Biochemist: How can a binder grip a greasy patch bordered by acidic side chains? That is the problem posed by this site on an RNA-directed DNA polymerase from Actinomycetota, possibly one domain of it.

The target sequence: MAFAAGAFVAADVHRCYPSIGPDLVGRTLRRFGCERTDVQDVTAMLEALEEAGVPGLPIGPDPSAVLANAALAGADEVLRAAGVRHLRWVDDIWIFAAGRREAVAALRSLTSWVERQGLSLAPEKTRMLERPEEIAAVITDGRVSLATRRYHRRSDAHALPGVPGPHAVAPAEGGVGPDRRTPCAAGRIG

The starting binder, a 63-residue minibinder: MEEFEERFKEMTKSFEEMMKEFLELLREKNGGGSSDERIERFERVFKAFKKIFRKLMEYQYNN

Computed backbone of the complex, before any changes:
Amino acid sequence: MAFAAGAFVAADVHRCYPSIGPDLVGRTLRRFGCERTDVQDVTAMLEALEEAGVPGLPIGPDPSAVLANAALAGADEVLRAAGVRHLRWVDDIWIFAAGRREAVAALRSLTSWVERQGLSLAPEKTRMLERPEEIAAVITDGRVSLATRRYHRRSDAHALPGVPGPHAVAPAEGGVGPDRRTPCAAGRIG
Amino acid sequence: MEEFEERFKEMTKSFEEMMKEFLELLREKNGGGSSDERIERFERVFKAFKKIFRKLMEYQYNN
């Protein structure tokens, strides 16, 4: 059993790629230390597309996913600070909590952070499960689907030695598979 | 490992394709610019993208 949880939440960012505009991209790239002129060149292109009626990041191509993944990296820190385990595939987020109370609190923190970026979670797609067999079924089906995704994030205190800042301890757990680590995060919130 | 550089090459190729589509879309909506100006814009944005993308992927690969 890869993830032991008393409660599970599946959430996703509403209209993620079209909603990530030039301002969010610019702030994101500066947080990662990208040079100002490079940031300006990329954001100017996005601004031109927005003016031409194509807002945000185009859906489908790999570069859009890399930028979206970077823009949402702060979500990983929020969830780690909330003391839950999570998996994130860009805009799709799974939360594994000890119980309903912790799951609700983590979801509220995630919602708040996402809204501060100018984005929103899709409330009609949010699911909360508390029955063990339902959680296990979603994990089993989802692992097959998500194992082929290139932009996978995971919180696992045992798998991330040297992560600075205080993070809640996740349950002891073997890995689901290789995971992309988030930046050490105590100082950066999007 | 060579895996990072292979992924970076794949992302760079994908960005080139995306840029060609973007520039074509902008040309269709705004009329045409000179081909020299479009080439210069493509090259400038492409260079900026490669620097940015490498930094993001290196950060993610090393963390």

Structural biologist: It lays two helices across the patch. Every structure, gain, loss and tie here is computed rather than measured.

Biochemist: Binder Phe53, in the second helix, rests on target Pro63 and Val66. Hypothetically, would F53L weaken the binder's hold on the target or strengthen it?

Structural biologist: Neither, by prediction. Leucine keeps only target Val66, while binder Phe49 reaches target Val42 and Leu67, perhaps compensating. The baseline stands.

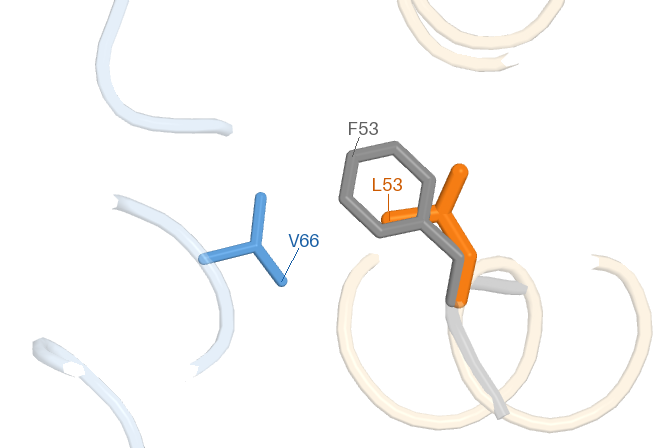
F53L beside target Val66, with the old side chain gray, the new one orange and target residues blue. Here and below, any dashes link polar atoms that lie close in one sampled model; the text counts only contacts that most of the models share.

Biochemist: Now pair F53L with Y59W, further along that helix, where tyrosine touches target Phe32. Is that likely to hurt?

Structural biologist: No, it should help, and both edits enter the baseline. Tryptophan keeps target Phe32 and adds Asn69, Ala70 and Ala73. Since F53L alone is neutral, the broader ring probably supplies the gain by covering more nonpolar surface.

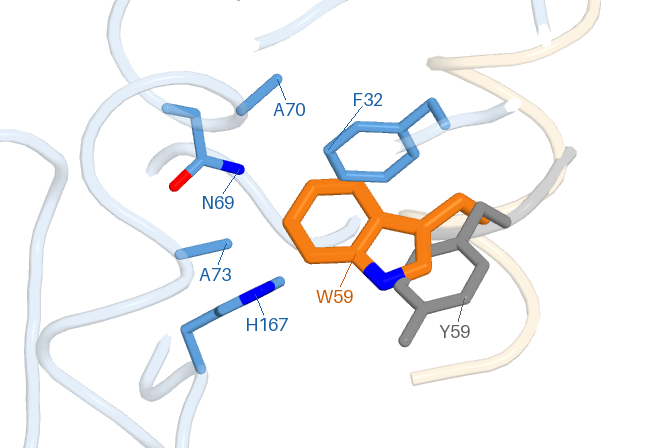
Y59W with target Phe32, Asn69, Ala70 and Ala73.

Biochemist: Binder Glu10 has no steady partner, while Arg44 forms a salt bridge with target Asp41. Are E10K and R44F likely to make it stickier?

Structural biologist: No, likely less sticky, so both are dropped. Lys10 finds no partner either, and Phe44 only grazes the aspartate. The lost charge pair is a plausible cause, though the edits aren't separated.

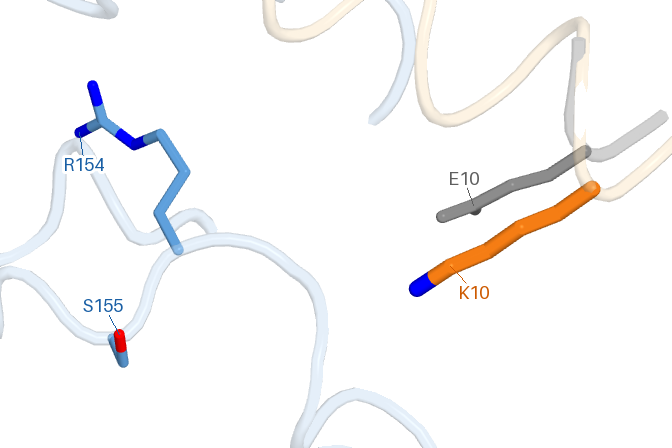
E10K near target Arg154 and Ser155.

Biochemist: In the first helix, binder Phe15 lies against target Pro63. Does the F15L variant bind more tightly than the baseline?

Structural biologist: Yes, far more tightly in the prediction, and it becomes the baseline. Leucine keeps that contact and the binder resettles: its Ser14 hydrogen-bonds to the backbone of target Asp62, its Leu53 reaches Pro63, and its Phe49 trades Pro63 for Met45. The smaller side chain may let the helices seat better around the proline.

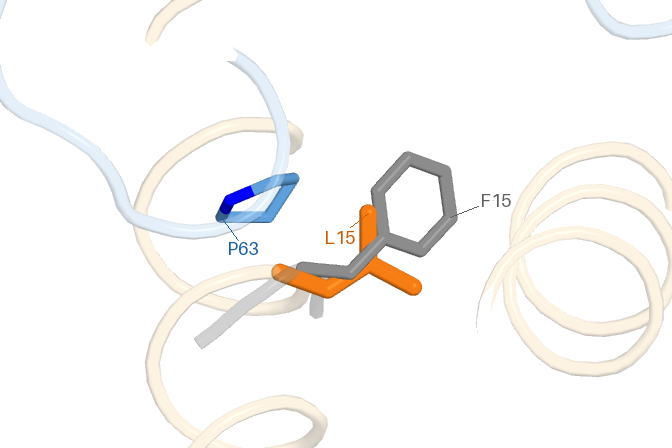
F15L against target Pro63.

Biochemist: Binder Leu15 touches target Pro63, and binder Ala48 sits against target Asp38 and Asp41. Would L15M with A48M be better or worse?

Structural biologist: Far worse, as modelled, so neither stays. Met15 retains the proline and Met48 only Asp38, while the binder's Ser14 hydrogen bond and its Lys51 salt bridge to target Glu35 disappear. Either longer side chain could be pushing the binder out of position.

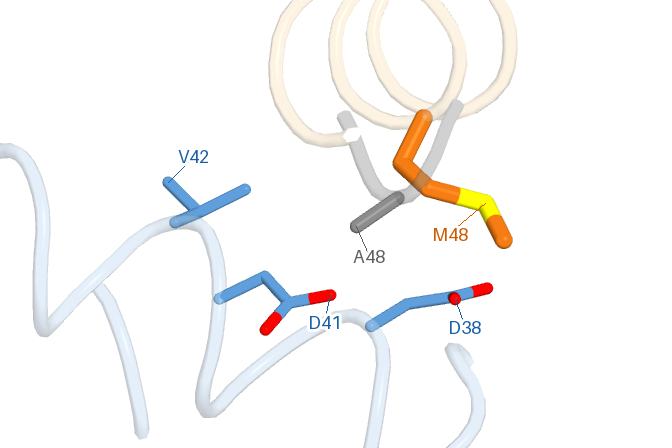
A48M near target Asp38, Asp41 and Val42.

Biochemist: Binder Ile52 nestles among target Leu29, Cys34, Asp38 and Val42. Is I52Q likely to hurt?

Structural biologist: Yes, it likely hurts badly, and is discarded. Glutamine hydrogen-bonds to target Asp38 but loses Val42, and binder Lys51 parts from target Glu35. One hydrogen bond apparently cannot repay burying an amide in a mostly greasy pocket.

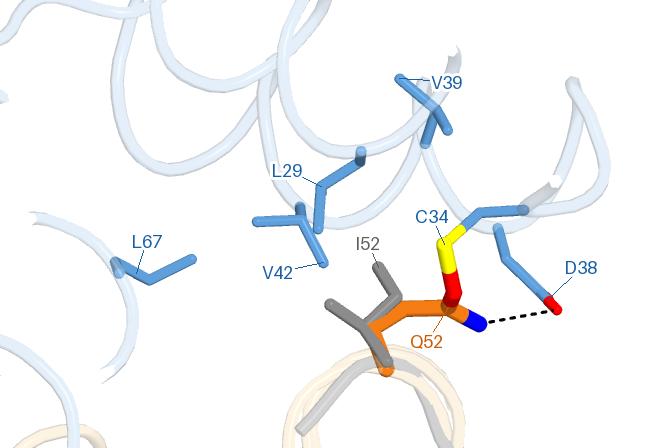
I52Q among target Leu29, Cys34, Asp38 and Val42.

Biochemist: Binder Arg7 has no lasting contact, and Phe49 covers target Val42, Met45 and Leu67. Would R7V with F49R be stickier?

Structural biologist: No, likely less sticky, and the baseline holds. Val7 touches target Arg154. Arg49 keeps Val42 and hydrogen-bonds to the Pro63 backbone, but gives up Met45 and Leu67. I suspect the charge on a nonpolar surface, though R7V could contribute.

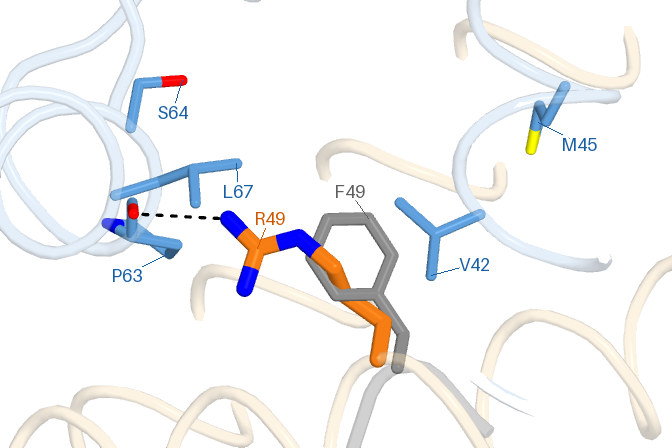
F49R with target Val42, Met45, Pro63 and Leu67.

Biochemist: Take that same Phe49, plus binder Lys51, which pairs with target Glu35 and Asp38. Do F49L and K51R tighten binding?

Structural biologist: No, the predicted grip is about equal, so neither is kept. Leu49 touches only target Val42, and Arg51 bridges only to Asp38. Preserving grease at one position and charge at the other may suffice.

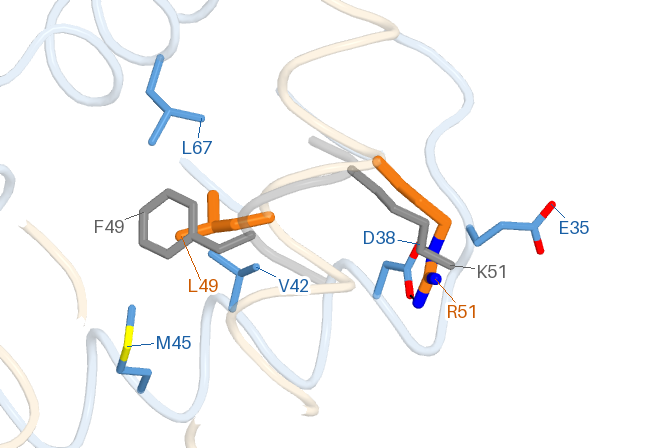
F49L and K51R near target Glu35, Asp38, Val42, Met45 and Leu67.

Biochemist: Binder Ile52 fills its pocket, and one turn along, Leu56 contacts target Leu29, Phe32, Val66, Leu67 and Ala70. Are I52M and L56S better or worse?

Structural biologist: Far worse, by prediction, and both are rejected. Met52 keeps its pocket neighbours except target Asp38, but Ser56 hardly reaches anything. Small, polar serine probably leaves a hydrophobic hollow unfilled, although methionine may share the blame.

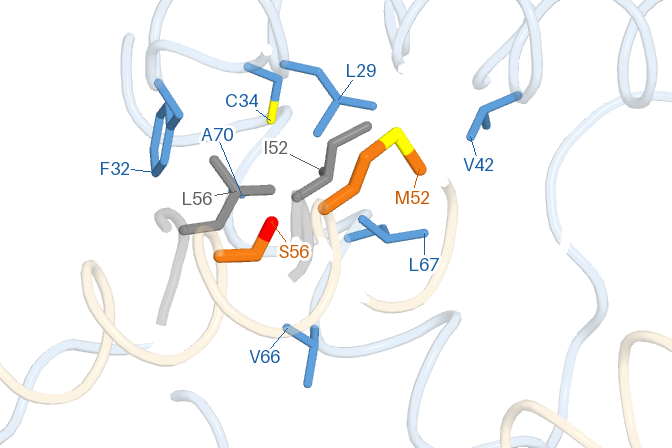
I52M and L56S with target Leu29, Phe32, Cys34, Val42, Val66 and Leu67.

Biochemist: Binder Ser14 bonds to the backbone of target Asp62, and the binder's terminal Asn63 has no steady partner. Would S14E with N63Q hurt?

Structural biologist: No, the interaction probably stays the same, as does the baseline. Glu14 keeps the bond and adds packing on target Pro63, perhaps offset by repulsion from Asp62. Gln63 merely brushes target Val176.

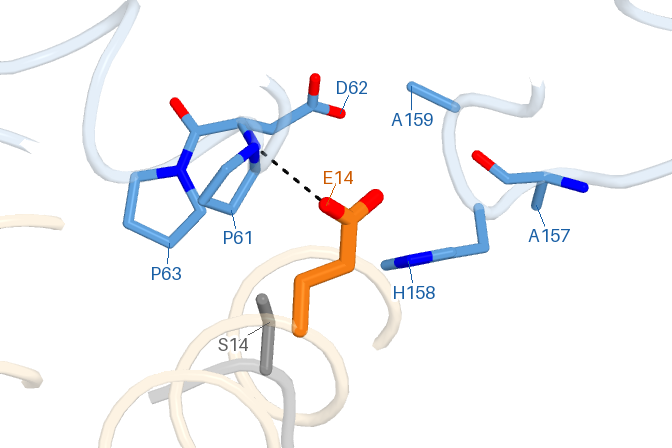
S14E beside target Pro61, Asp62 and Pro63.

Biochemist: Binder Glu21 makes no regular contact, while Gln60 hydrogen-bonds to target Asn69. Are E21V and Q60M likely to add stickiness?

Structural biologist: No, it is likely unchanged, so neither is adopted. Val21 stays unengaged, and Met60 lies against target Val66 and Asn69, possibly replacing the bond with comparable packing.

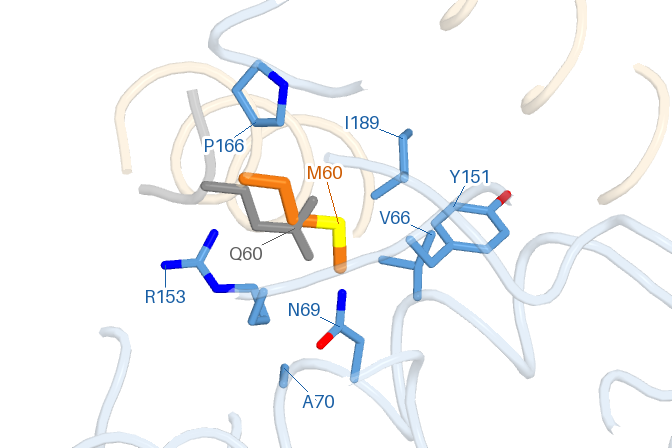
Q60M near target Val66, Asn69 and Ala70.

Biochemist: Suppose Q60M, again replacing the partner of target Asn69, comes with R54Y, at a binder position without steady contacts. Is binding tighter?

Structural biologist: No, it is modelled as about equally tight, and the baseline remains. Tyr54 finds no partner, and Met60 touches only target Val66. The hydrogen bond to Asn69 looks dispensable.

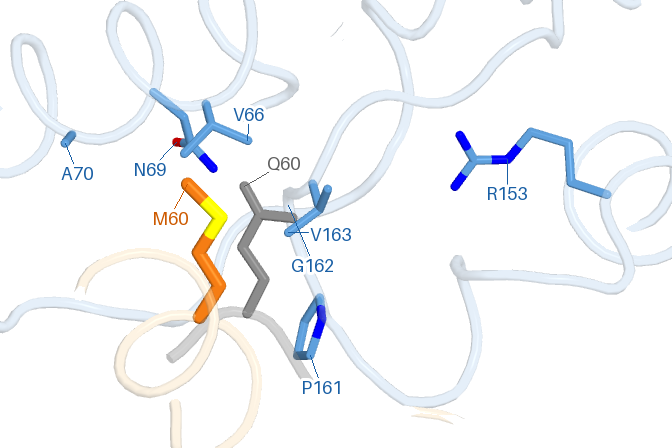
Q60M with target Val66, Asn69 and Ala70.

Biochemist: What about K51R, replacing the lysine between target Glu35 and Asp38, with N63Q at the binder's free end: better or worse?

Structural biologist: Neither, the prediction says, so both are left out. Arg51 pairs with target Asp38 alone, and Gln63 has no stable contact. One salt bridge seems enough there.

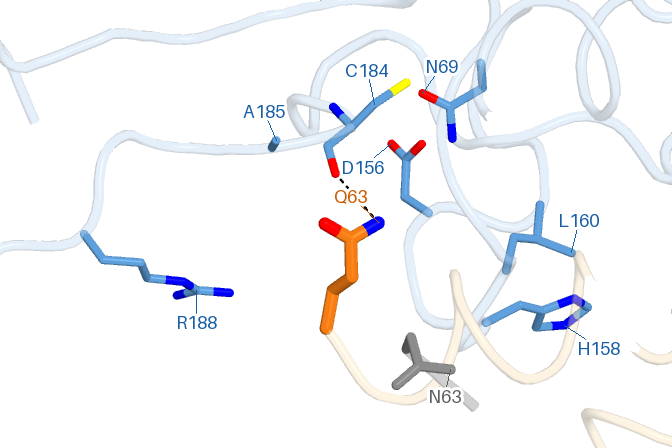
N63Q near target Asn69, Asp156 and His158.

Biochemist: Is F49L alone likely to hurt, given the ring's contacts with target Val42, Met45 and Leu67?

Structural biologist: No, binding probably holds level, and phenylalanine stays. Leucine keeps target Val42 and Leu67, while binder Met19 picks up target Met45. An aromatic ring appears unnecessary.

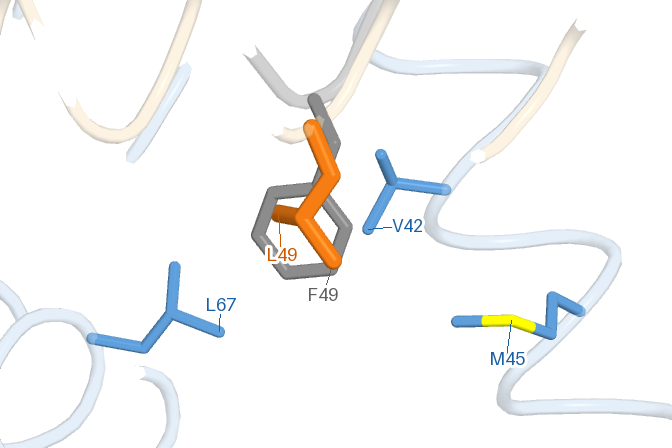
F49L against target Val42, Met45 and Leu67.

Biochemist: Would S14E alone, at the serine bonded to target Asp62, make the binder stickier?

Structural biologist: No, likely unchanged, so serine remains. Glutamate keeps the backbone bond, touches target Pro63 and forms a salt bridge with Arg153, but sits close to negative Asp62. Attraction and repulsion may cancel.

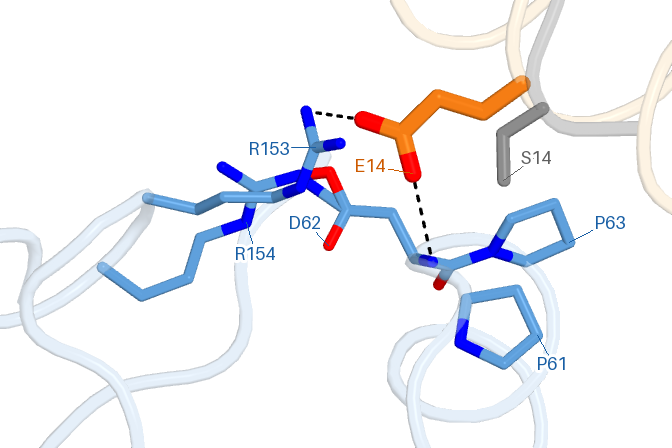
S14E with target Asp62, Pro63 and Arg153.

Biochemist: Binder Phe22, in the first helix, covers target Met45, Leu49 and Pro58, whereas binder Asn63 is unattached. Does F22S with N63Y bind more tightly?

Structural biologist: No, about as tightly by prediction, and neither carries forward. Ser22 retains only target Leu49, and Tyr63 skims target Arg80 and Pro164. Binder Met19 takes up target Met45, but the contacts don't really explain why losing the ring is tolerated.

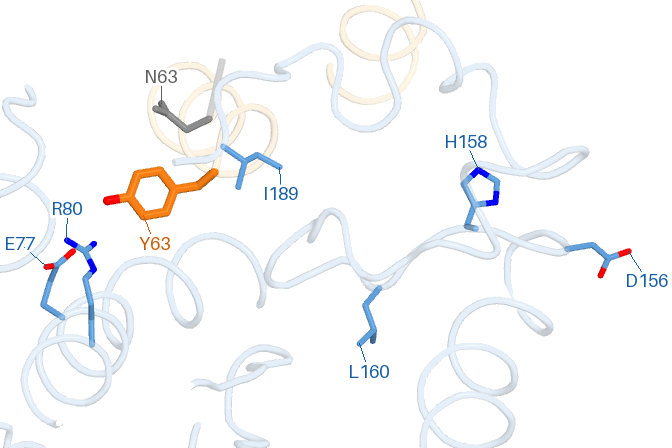
N63Y near target Glu77 and Arg80.

Biochemist: And N63Q by itself, at that unattached end: better or worse?

Structural biologist: Neither, as computed, so asparagine stays. Glutamine also lacks a steady partner, which probably explains the tie.

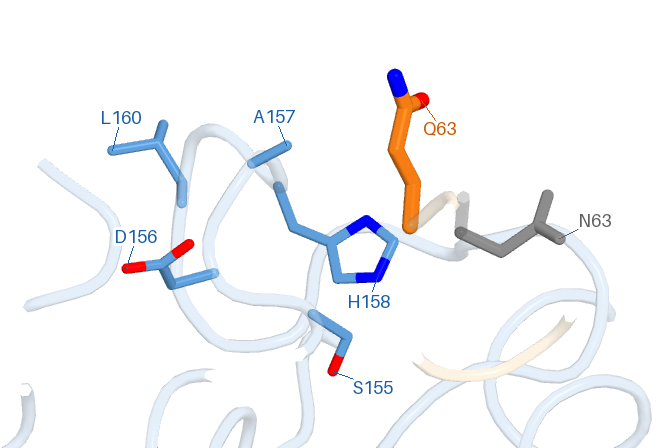
N63Q near target Asp156, His158 and Leu160.

Biochemist: Would it hurt to combine N63Q there with F49L, replacing the ring on target Val42, Met45 and Leu67?

Structural biologist: No, the interaction probably stays the same, leaving the baseline in place. Leu49 holds target Val42 and Leu67 and Gln63 remains free, much as each behaves alone.

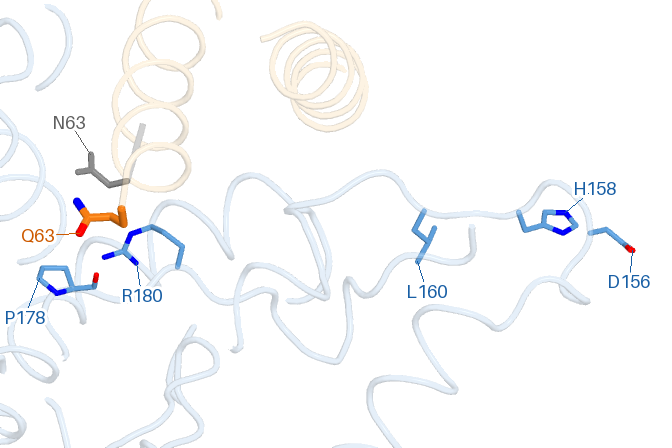
N63Q near target Asp156, His158 and Arg180.

Biochemist: Which design comes out best?

Structural biologist: The one carrying F15L, F53L and Y59W, predicted to bind far better than the start, with a confidently modelled interface.

Its sequence: MEEFEERFKEMTKSLEEMMKEFLELLREKNGGGSSDERIERFERVFKAFKKILRKLMEWQYNN

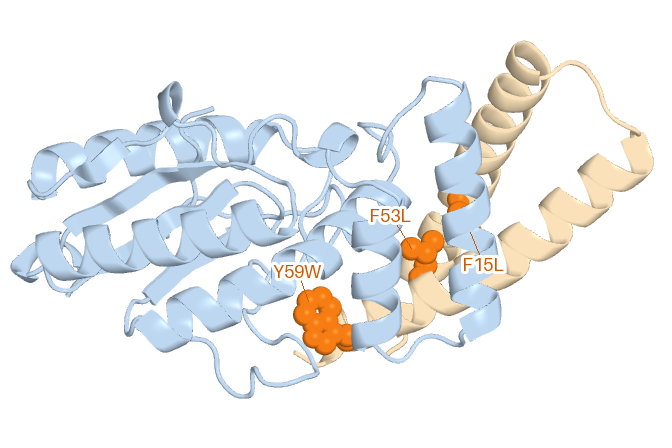
The final complex, with the target pale blue, the binder pale orange and the changed side chains as orange spheres.

Biochemist: So what does this target want from a binder?

Structural biologist: The predictions favor a closely fitted hydrophobic core. On the binder, that means leucine rather than phenylalanine at 15, against target Pro63, and tryptophan at 59, over target Phe32 and Ala73. Ile52 and Leu56 fill the patch around target Leu29, while positions 49 and 53 accept leucine or phenylalanine. At the acidic rim, the favored designs keep Arg44 and either lysine or arginine at 51.

The predictions argue against glutamine at 52 and, less certainly because the edits come in pairs, against serine at 56, arginine at 49, phenylalanine at 44, and methionines at 15 and 48 together. Edits at binder positions 14, 60 and 63 bring no predicted gain, even when they add contacts.